The target is a DUF2007 domain-containing protein from Bacteroidota.

Target sequence: MKDNWVKIYSSVDFYKVEITQAVLKDQEIESVILNKRDSTYLFGEVELYVATDNVLKSKQIISNNDL

Starting nanobody, numbered sequentially along its chain: EVQLVESGGGVVQPGGSLRLSCAASGFTSKINIDYWYRQAAGIERELIASISSAGSINYVDSVKGRFTISRDNSENTMYLQMNSLRAEDTGLYYCARKPYYYDPSLQKYRRGLEYWGQGTLVTVSS

Modelled complex:
Amino acid sequence: MKDNWVKIYSSVDFYKVEITQAVLKDQEIESVILNKRDSTYLFGEVELYVATDNVLKSKQIISNNDL
Amino acid sequence: EVQLVESGGGVVQPGGSLRLSCAASGFTSKINIDYWYRQAAGIERELIASISSAGSINYVDSVKGRFTISRDNSENTMYLQMNSLRAEDTGLYYCARKPYYYDPSLQKYRRGLEYWGQGTLVTVSS
């Protein structure tokens, strides 16, 4: 059975997504970064995904750390 | 005291390789986002690569496939392996760190001051 991955965070600043992923990993939540930002025209955002089972916990952690 | 020190710069011919090191000392941060920047004469400083405590790695398009960022497990030394060097890679190379500290009284991560090294010069010239 494939897990579904759900976008739970995004930012135009790559570093904000990196710190969010690092905080989630410190809480034992795996996540995947997908950089959809166009380096030429600066459209799009950097996105962060977690497995469906981790969505609520991840959102709580993000809110609690003012991410 | 908190410090970043680059090393490994030098003069190489086009197509050559160099390995840069960035030594970090004095940090007590639990999470670090580490960067390599470069600056050519007359041009603004350019971010070229990043690596995080989660192991996330990012490169700008101009160095993808040629440069590799890595870091030891202690996060005290970060590296930039530069292959297939070109004249346009010439510049002063800096490492930087954005540290995040855990505050147990607030139960939050808090952003620390960003730190920079002094730079190491890379010259690609025949």

Every structure and outcome here is a computed prediction, not a laboratory measurement.

## Design 1: Y109Q

Is the Y109Q variant predicted to improve on the starting nanobody?

Result: No, it is a step backward. In CDR3, the binder's Y109 rests against target V23 and D26, hydrogen-bonds to D26 and makes a backbone hydrogen bond to target N65. With glutamine, no reliable binding pose emerges. Glutamine can still form hydrogen bonds, so the missing aromatic ring may be the problem.

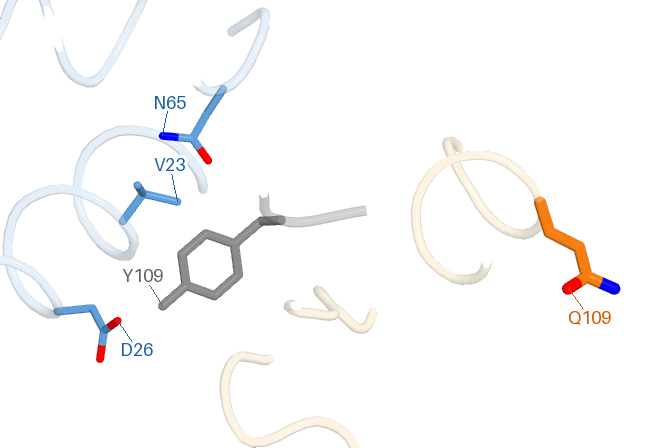
Y109Q overlaid on the earlier pose, with the old side chain gray, the new one orange, and target V23, D26 and N65 blue. These views use one predicted model apiece and draw its polar contacts as dashes; the text counts only contacts that most of the models share.

## Design 2: A54G+Y100P

Is predicted binding worse or better with A54G+Y100P?

Result: Worse. The binder's A54, in CDR2, sits against target Q21 and A22, and its Y100, in CDR3, against target I19. The variant's placement is uncertain. Glycine removes a methyl group, while proline removes an aromatic ring and constrains the backbone, so either could be responsible.

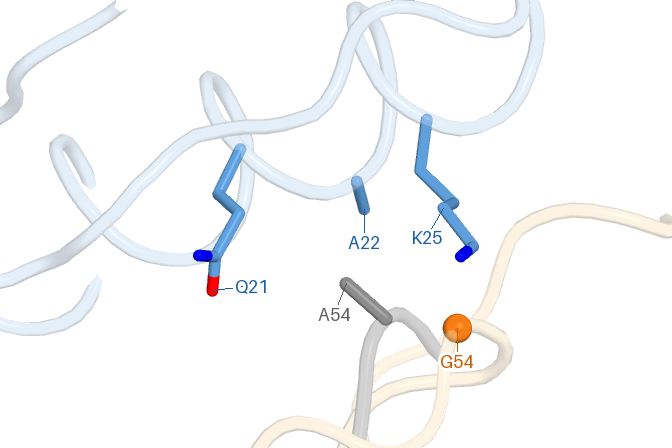
A54G beside target Q21, A22 and K25.

## Design 3: N58Y

After N58Y, is the binder expected to hold the target more or less tightly?

Result: Apparently neither, so the substitution is not kept. Asparagine and tyrosine at this CDR2 position both lie against target F14. The larger ring finds no new partner and seems to add little.

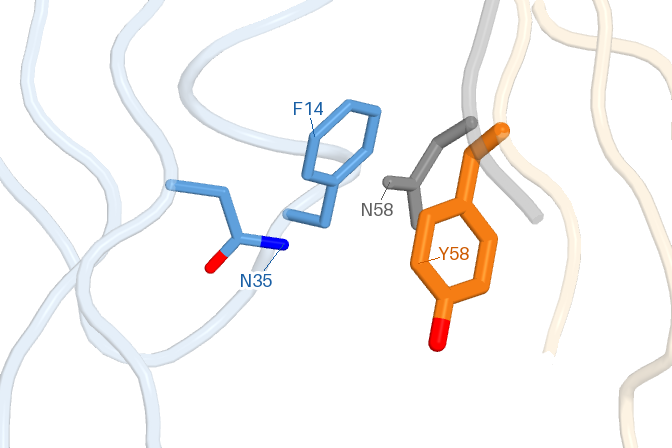
N58Y with target F14 and N35.

## Design 4: S53F

Does S53F make the binder less effective in the predictions?

Result: Yes, less effective. The binder's S53, in CDR2, only grazes target A22, and phenylalanine leaves the complex without a dependable pose. There may be too little room for a ring beside this target helix.

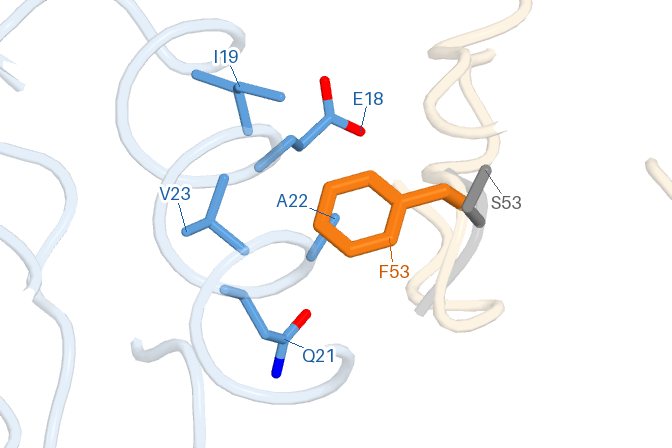
S53F overlaid on the earlier pose, near target E18, I19, Q21, A22 and V23.

## Design 5: S50G+A54S

Is S50G+A54S predicted to be an improvement on the running best?

Result: No, it is a setback. In CDR2, the binder's S50 hydrogen-bonds to target E18, and its A54 meets target Q21 and A22. Glycine removes the bonding hydroxyl, and serine makes a small nonpolar contact more polar. The new arrangement is unclear, and the two effects cannot be separated.

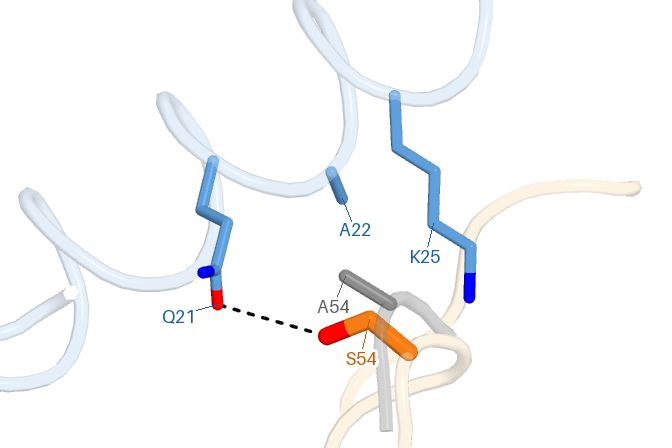
A54S next to target Q21, A22 and K25.

## Design 6: N58R

Is modelled binding worse or better with N58R?

Result: Far better, and this becomes the running best. Arginine keeps the contact with target F14 and adds a salt bridge to target E18. That glutamate changes partners, gaining packing and a hydrogen bond from binder S56 while losing binder I33 and S50. Since tyrosine also touches F14 without benefit, the positive charge on a long side chain probably makes the difference.

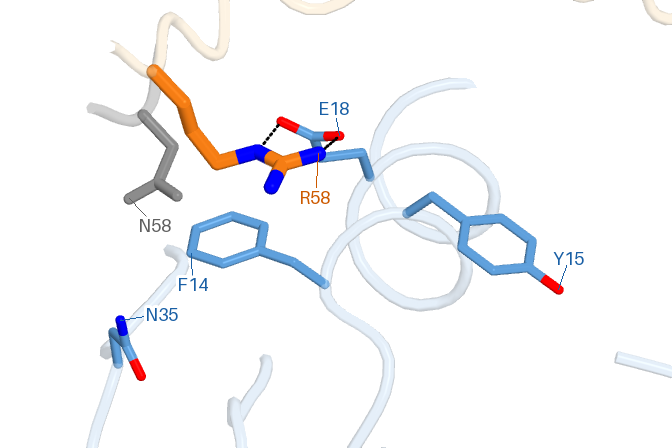
N58R with target F14, Y15, E18 and N35.

## Design 7: E114D

After E114D, is the binder predicted to bind more or less avidly?

Result: More avidly, it seems, and E114D joins N58R in the running best. The substitution shortens a CDR3 side chain while keeping its negative charge. Neither version touches the target consistently, so the contacts do not explain the gain.

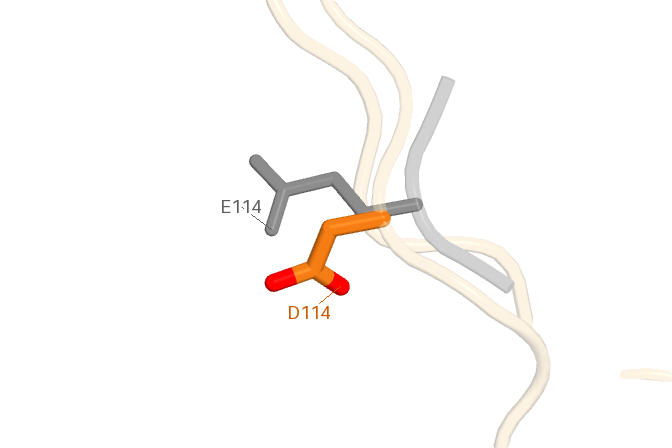
E114D, with no target residue close enough to be drawn.

## Design 8: A54Y

Is A54Y expected to render the binder less effective?

Result: Yes, much less effective. Alanine lies against target Q21 and A22, whereas tyrosine leaves Q21, spreads over target A22, K25 and D26, and hydrogen-bonds to D26. Elsewhere, binder I33 loses target Y15. The bulky ring may gain its own contacts at the expense of the overall fit.

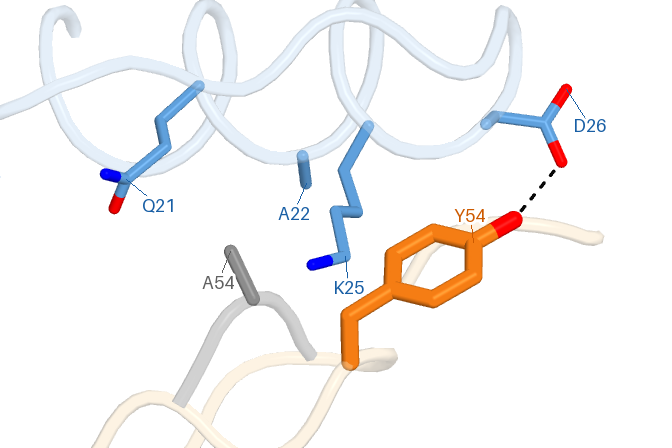
A54Y beside target Q21, A22, K25 and D26.

## Design 9: A54R

Do the predictions make A54R an improvement on the running best?

Result: No, it is a large step backward. A long, charged side chain replaces the methyl group facing target Q21 and A22, and no convincing pose results. As with tyrosine, crowding is a plausible cause, and the positive charge of nearby target K25 may add repulsion.

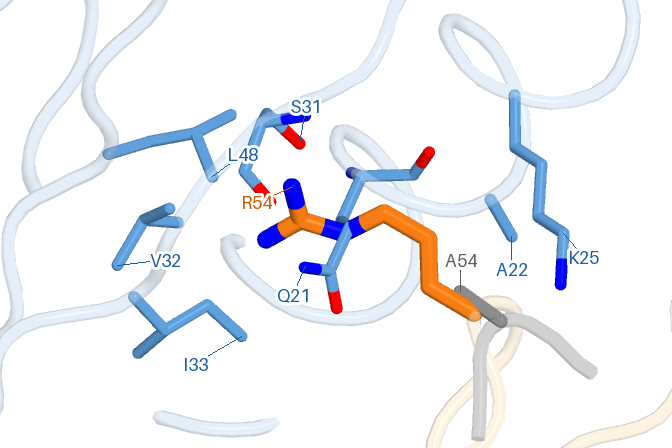
A54R overlaid on the earlier pose, with target residues including Q21, A22 and K25.

## Design 10: R111I+G112D

Is computed binding worse or better with R111I+G112D?

Result: Better, and both CDR3 substitutions are carried forward. The binder's R111 only brushes target Y15, but isoleucine nestles against target Y15, K16 and I19. Binder position 112 has no lasting target contact before or after. Hydrophobic packing is a reasonable explanation, although this design cannot divide the credit.

Elsewhere, binder I31 gains contact with target I19, binder I33 meets target E18, and binder A54 forms a backbone hydrogen bond to target K25. In exchange, binder S52 leaves target E18, binder Y109 leaves target V23, and binder K108 loses its salt bridge to target D66.

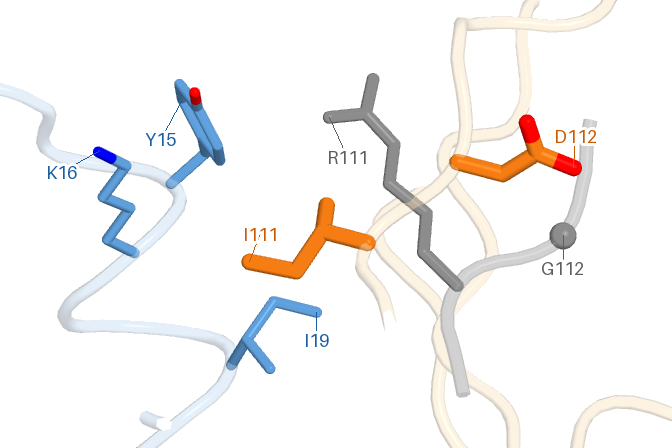
R111I+G112D with target Y15, K16 and I19.

## Design 11: S53W

After S53W, is the modelled hold on the target tighter or looser?

Result: Much looser, it seems. The binder's serine makes only glancing contact with target A22, and the tryptophan variant cannot be placed reliably. Together with S53F, this suggests that a lightly touching residue need not have space around it to fill.

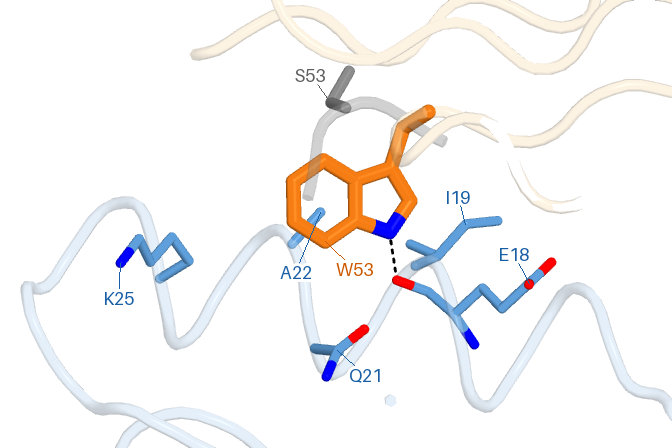
S53W near target E18, I19, Q21, A22 and K25.

## Design 12: I111V

Is I111V predicted to make the binder less effective?

Result: Yes, far less effective. Valine is just one carbon smaller, yet it keeps no steady hold on target Y15, K16 or I19. Binder I31 also loses target I19, and the hydrogen bonds from binder A54 to target K25 and binder Y100 to the backbone of target N65 disappear. Renewed contacts by binder K108 and Y109 do not compensate. Isoleucine's extra reach appears to matter.

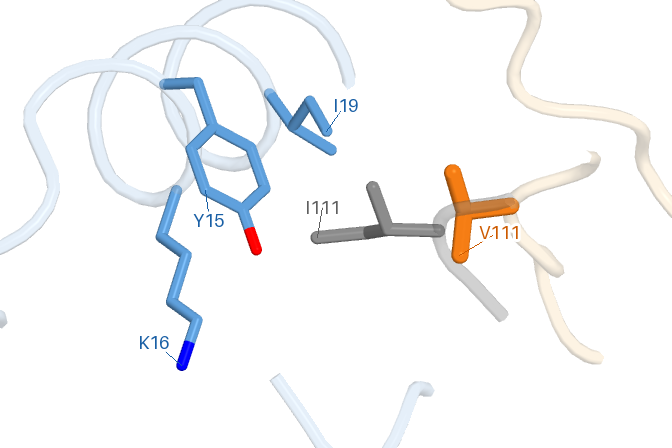
I111V facing target Y15, K16 and I19.

## Design 13: I31L

Is the I31L variant expected to improve on the running best?

Result: No, it is a major setback. In CDR1, the binder's I31 covers a hydrophobic patch formed by target I19, A22 and V23. Leucine has the same size but branches farther from the backbone, and it yields no trustworthy pose. The patch seems to select for shape as well as hydrophobicity.

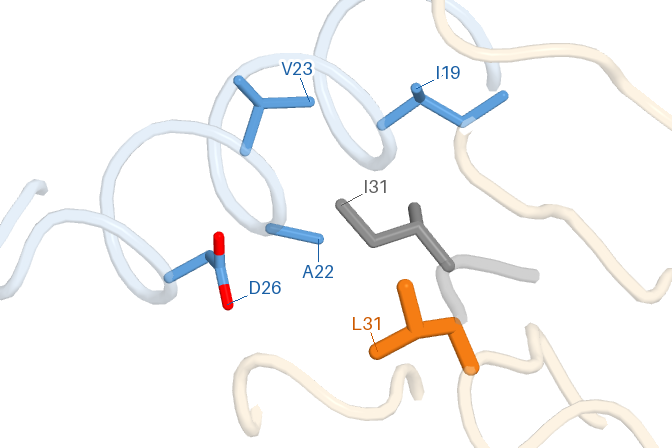
I31L with target I19, A22, V23 and D26.

## Design 14: A54V

Is predicted binding worse or better with A54V?

Result: Far worse. Valine still touches target Q21 and A22 and now rests on target K25, but the backbone hydrogen bond to K25 is gone. Binder I31 loses target I19, and binder Y100 loses target N65 and L67, although binder K108 and Y109 regain contacts. Even modest extra bulk here appears to shift the interface.

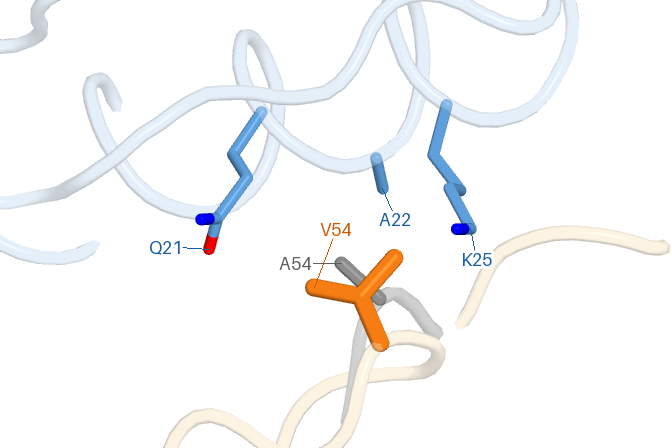
A54V beside target Q21, A22 and K25.

## Design 15: I33L

After I33L, is the binder expected to bind more or less avidly?

Result: Much less avidly, it seems. Leucine at this CDR1 position meets target Y15, E18 and I19, just as isoleucine does. The differences lie elsewhere: binder I31 leaves target I19, and binder A54 and Y100 lose their hydrogen bonds, while binder K108 and Y109 gain contacts. The pattern resembles I111V and A54V, hinting at a similar, less favorable seating.

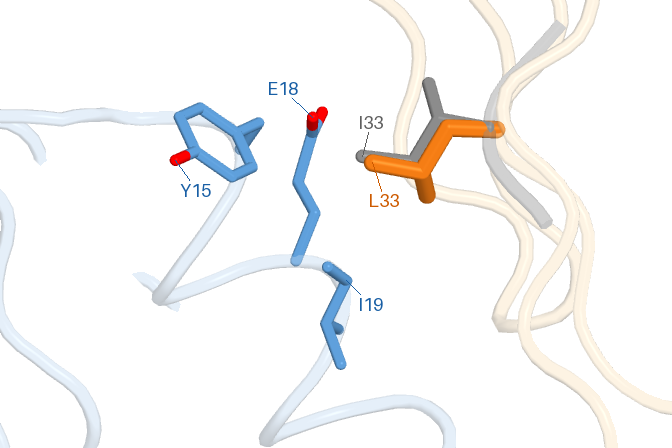
I33L with target Y15, E18 and I19.

## Design 16: Y109K

Does Y109K render the modelled binder less effective?

Result: Yes, far less effective. In the running best, Y109 lies against target N65 and D66, with a backbone hydrogen bond to D66. Lysine could in principle pair with that aspartate, but no well-defined complex is predicted. As with glutamine, a flexible polar chain seems a poor replacement for the ring.

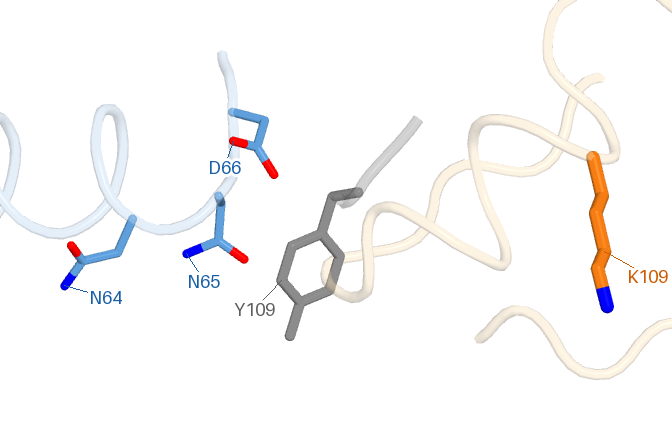
Y109K overlaid on the earlier pose, near target N64, N65 and D66.

## Design 17: K98F+D112G

Is K98F+D112G predicted to be an advance on the running best?

Result: No, it is a long step backward. In CDR3, the binder's K98 leans on target Y15, while its D112 has no stable target partner. The variant's pose is unresolved. Phenylalanine may fit poorly where lysine does well, or glycine may loosen the loop, but neither is tested alone.

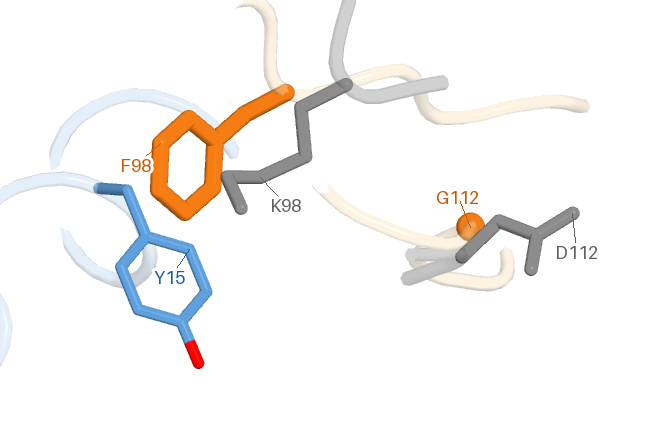
K98F+D112G with target Y15.

## Design 18: I33L+A54S

Is computed binding worse or better with I33L+A54S?

Result: Far worse. Beforehand, binder I33 contacts target Y15, E18 and I19, and binder A54 contacts target Q21, A22 and K25. Afterward, the binder has no reliable placement. I33L is already very costly alone, so serine's share of the loss is unknown.

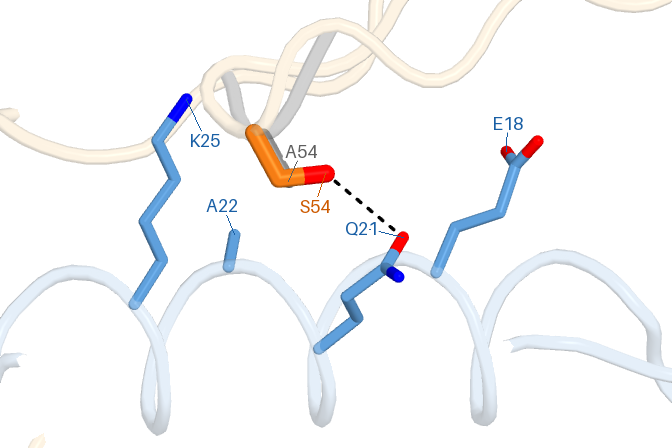
A54S near target E18, Q21, A22 and K25.

## Design 19: K30R

After K30R, is the binder predicted to bind more or less tightly?

Result: Apparently neither, and the running best keeps lysine. In CDR1, the binder's K30 both rests against target D26 and forms a salt bridge with it. Arginine retains only the salt bridge, which suggests that positive charge is the useful feature here.

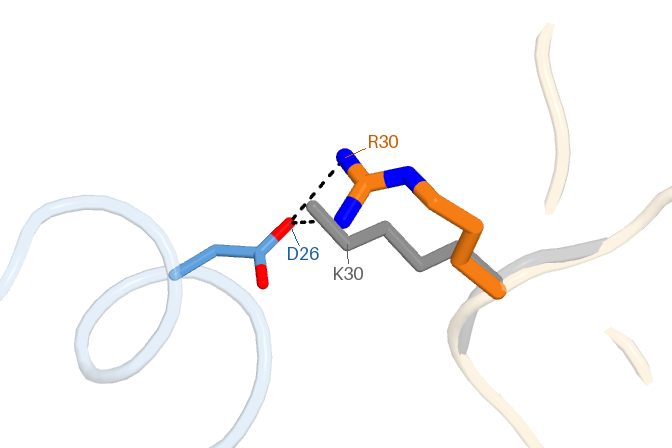
K30R beside target D26.

## The overall best

The best of the series is design 10, carrying N58R+R111I+G112D+E114D. It is predicted to bind far better than the starting nanobody, and its interface is modelled with confidence.

Final sequence: EVQLVESGGGVVQPGGSLRLSCAASGFTSKINIDYWYRQAAGIERELIASISSAGSIRYVDSVKGRFTISRDNSENTMYLQMNSLRAEDTGLYYCARKPYYYDPSLQKYRIDLDYWGQGTLVTVSS

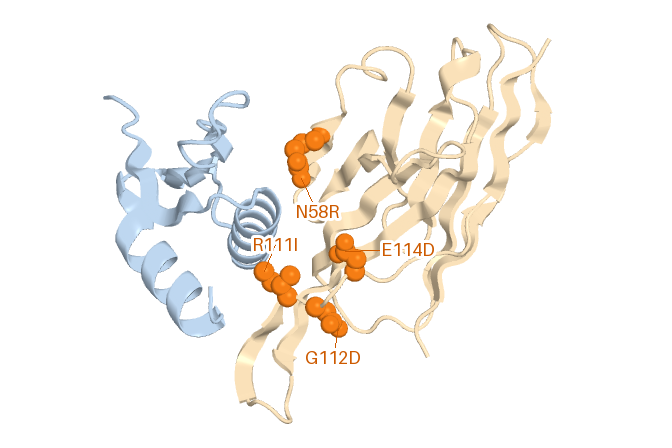
The whole final complex, with the target pale blue, the binder pale orange and the side chains that differ from the start as orange spheres.

## What this target wants from a binder

The predictions favor closely fitted hydrophobic side chains along the target helix bearing Y15, I19, A22 and V23. Isoleucine suits binder positions 31, 33 and 111, and even leucine at 31 or 33, or valine at 111, is much worse.

They also favor positive charges opposite the target's acidic residues. Arginine at binder position 58 pairs with target E18 while covering target F14, and binder S56 adds a hydrogen bond to that glutamate. Either lysine or arginine at binder position 30 serves target D26.

Near the target's C-terminus, tyrosine is preferred to lysine at binder position 109, where glutamine also fares worse. Binder K98 and Y100 contribute contacts too, although they are changed only in paired substitutions. Aspartate at binder position 114 is favored for no evident structural reason, and the separate value of binder D112 is unknown.

Finally, the predictions favor keeping binder S53 and A54 small. Avoid large aromatic rings at 53 and valine, tyrosine or arginine at 54, even where the bigger side chain makes contacts of its own.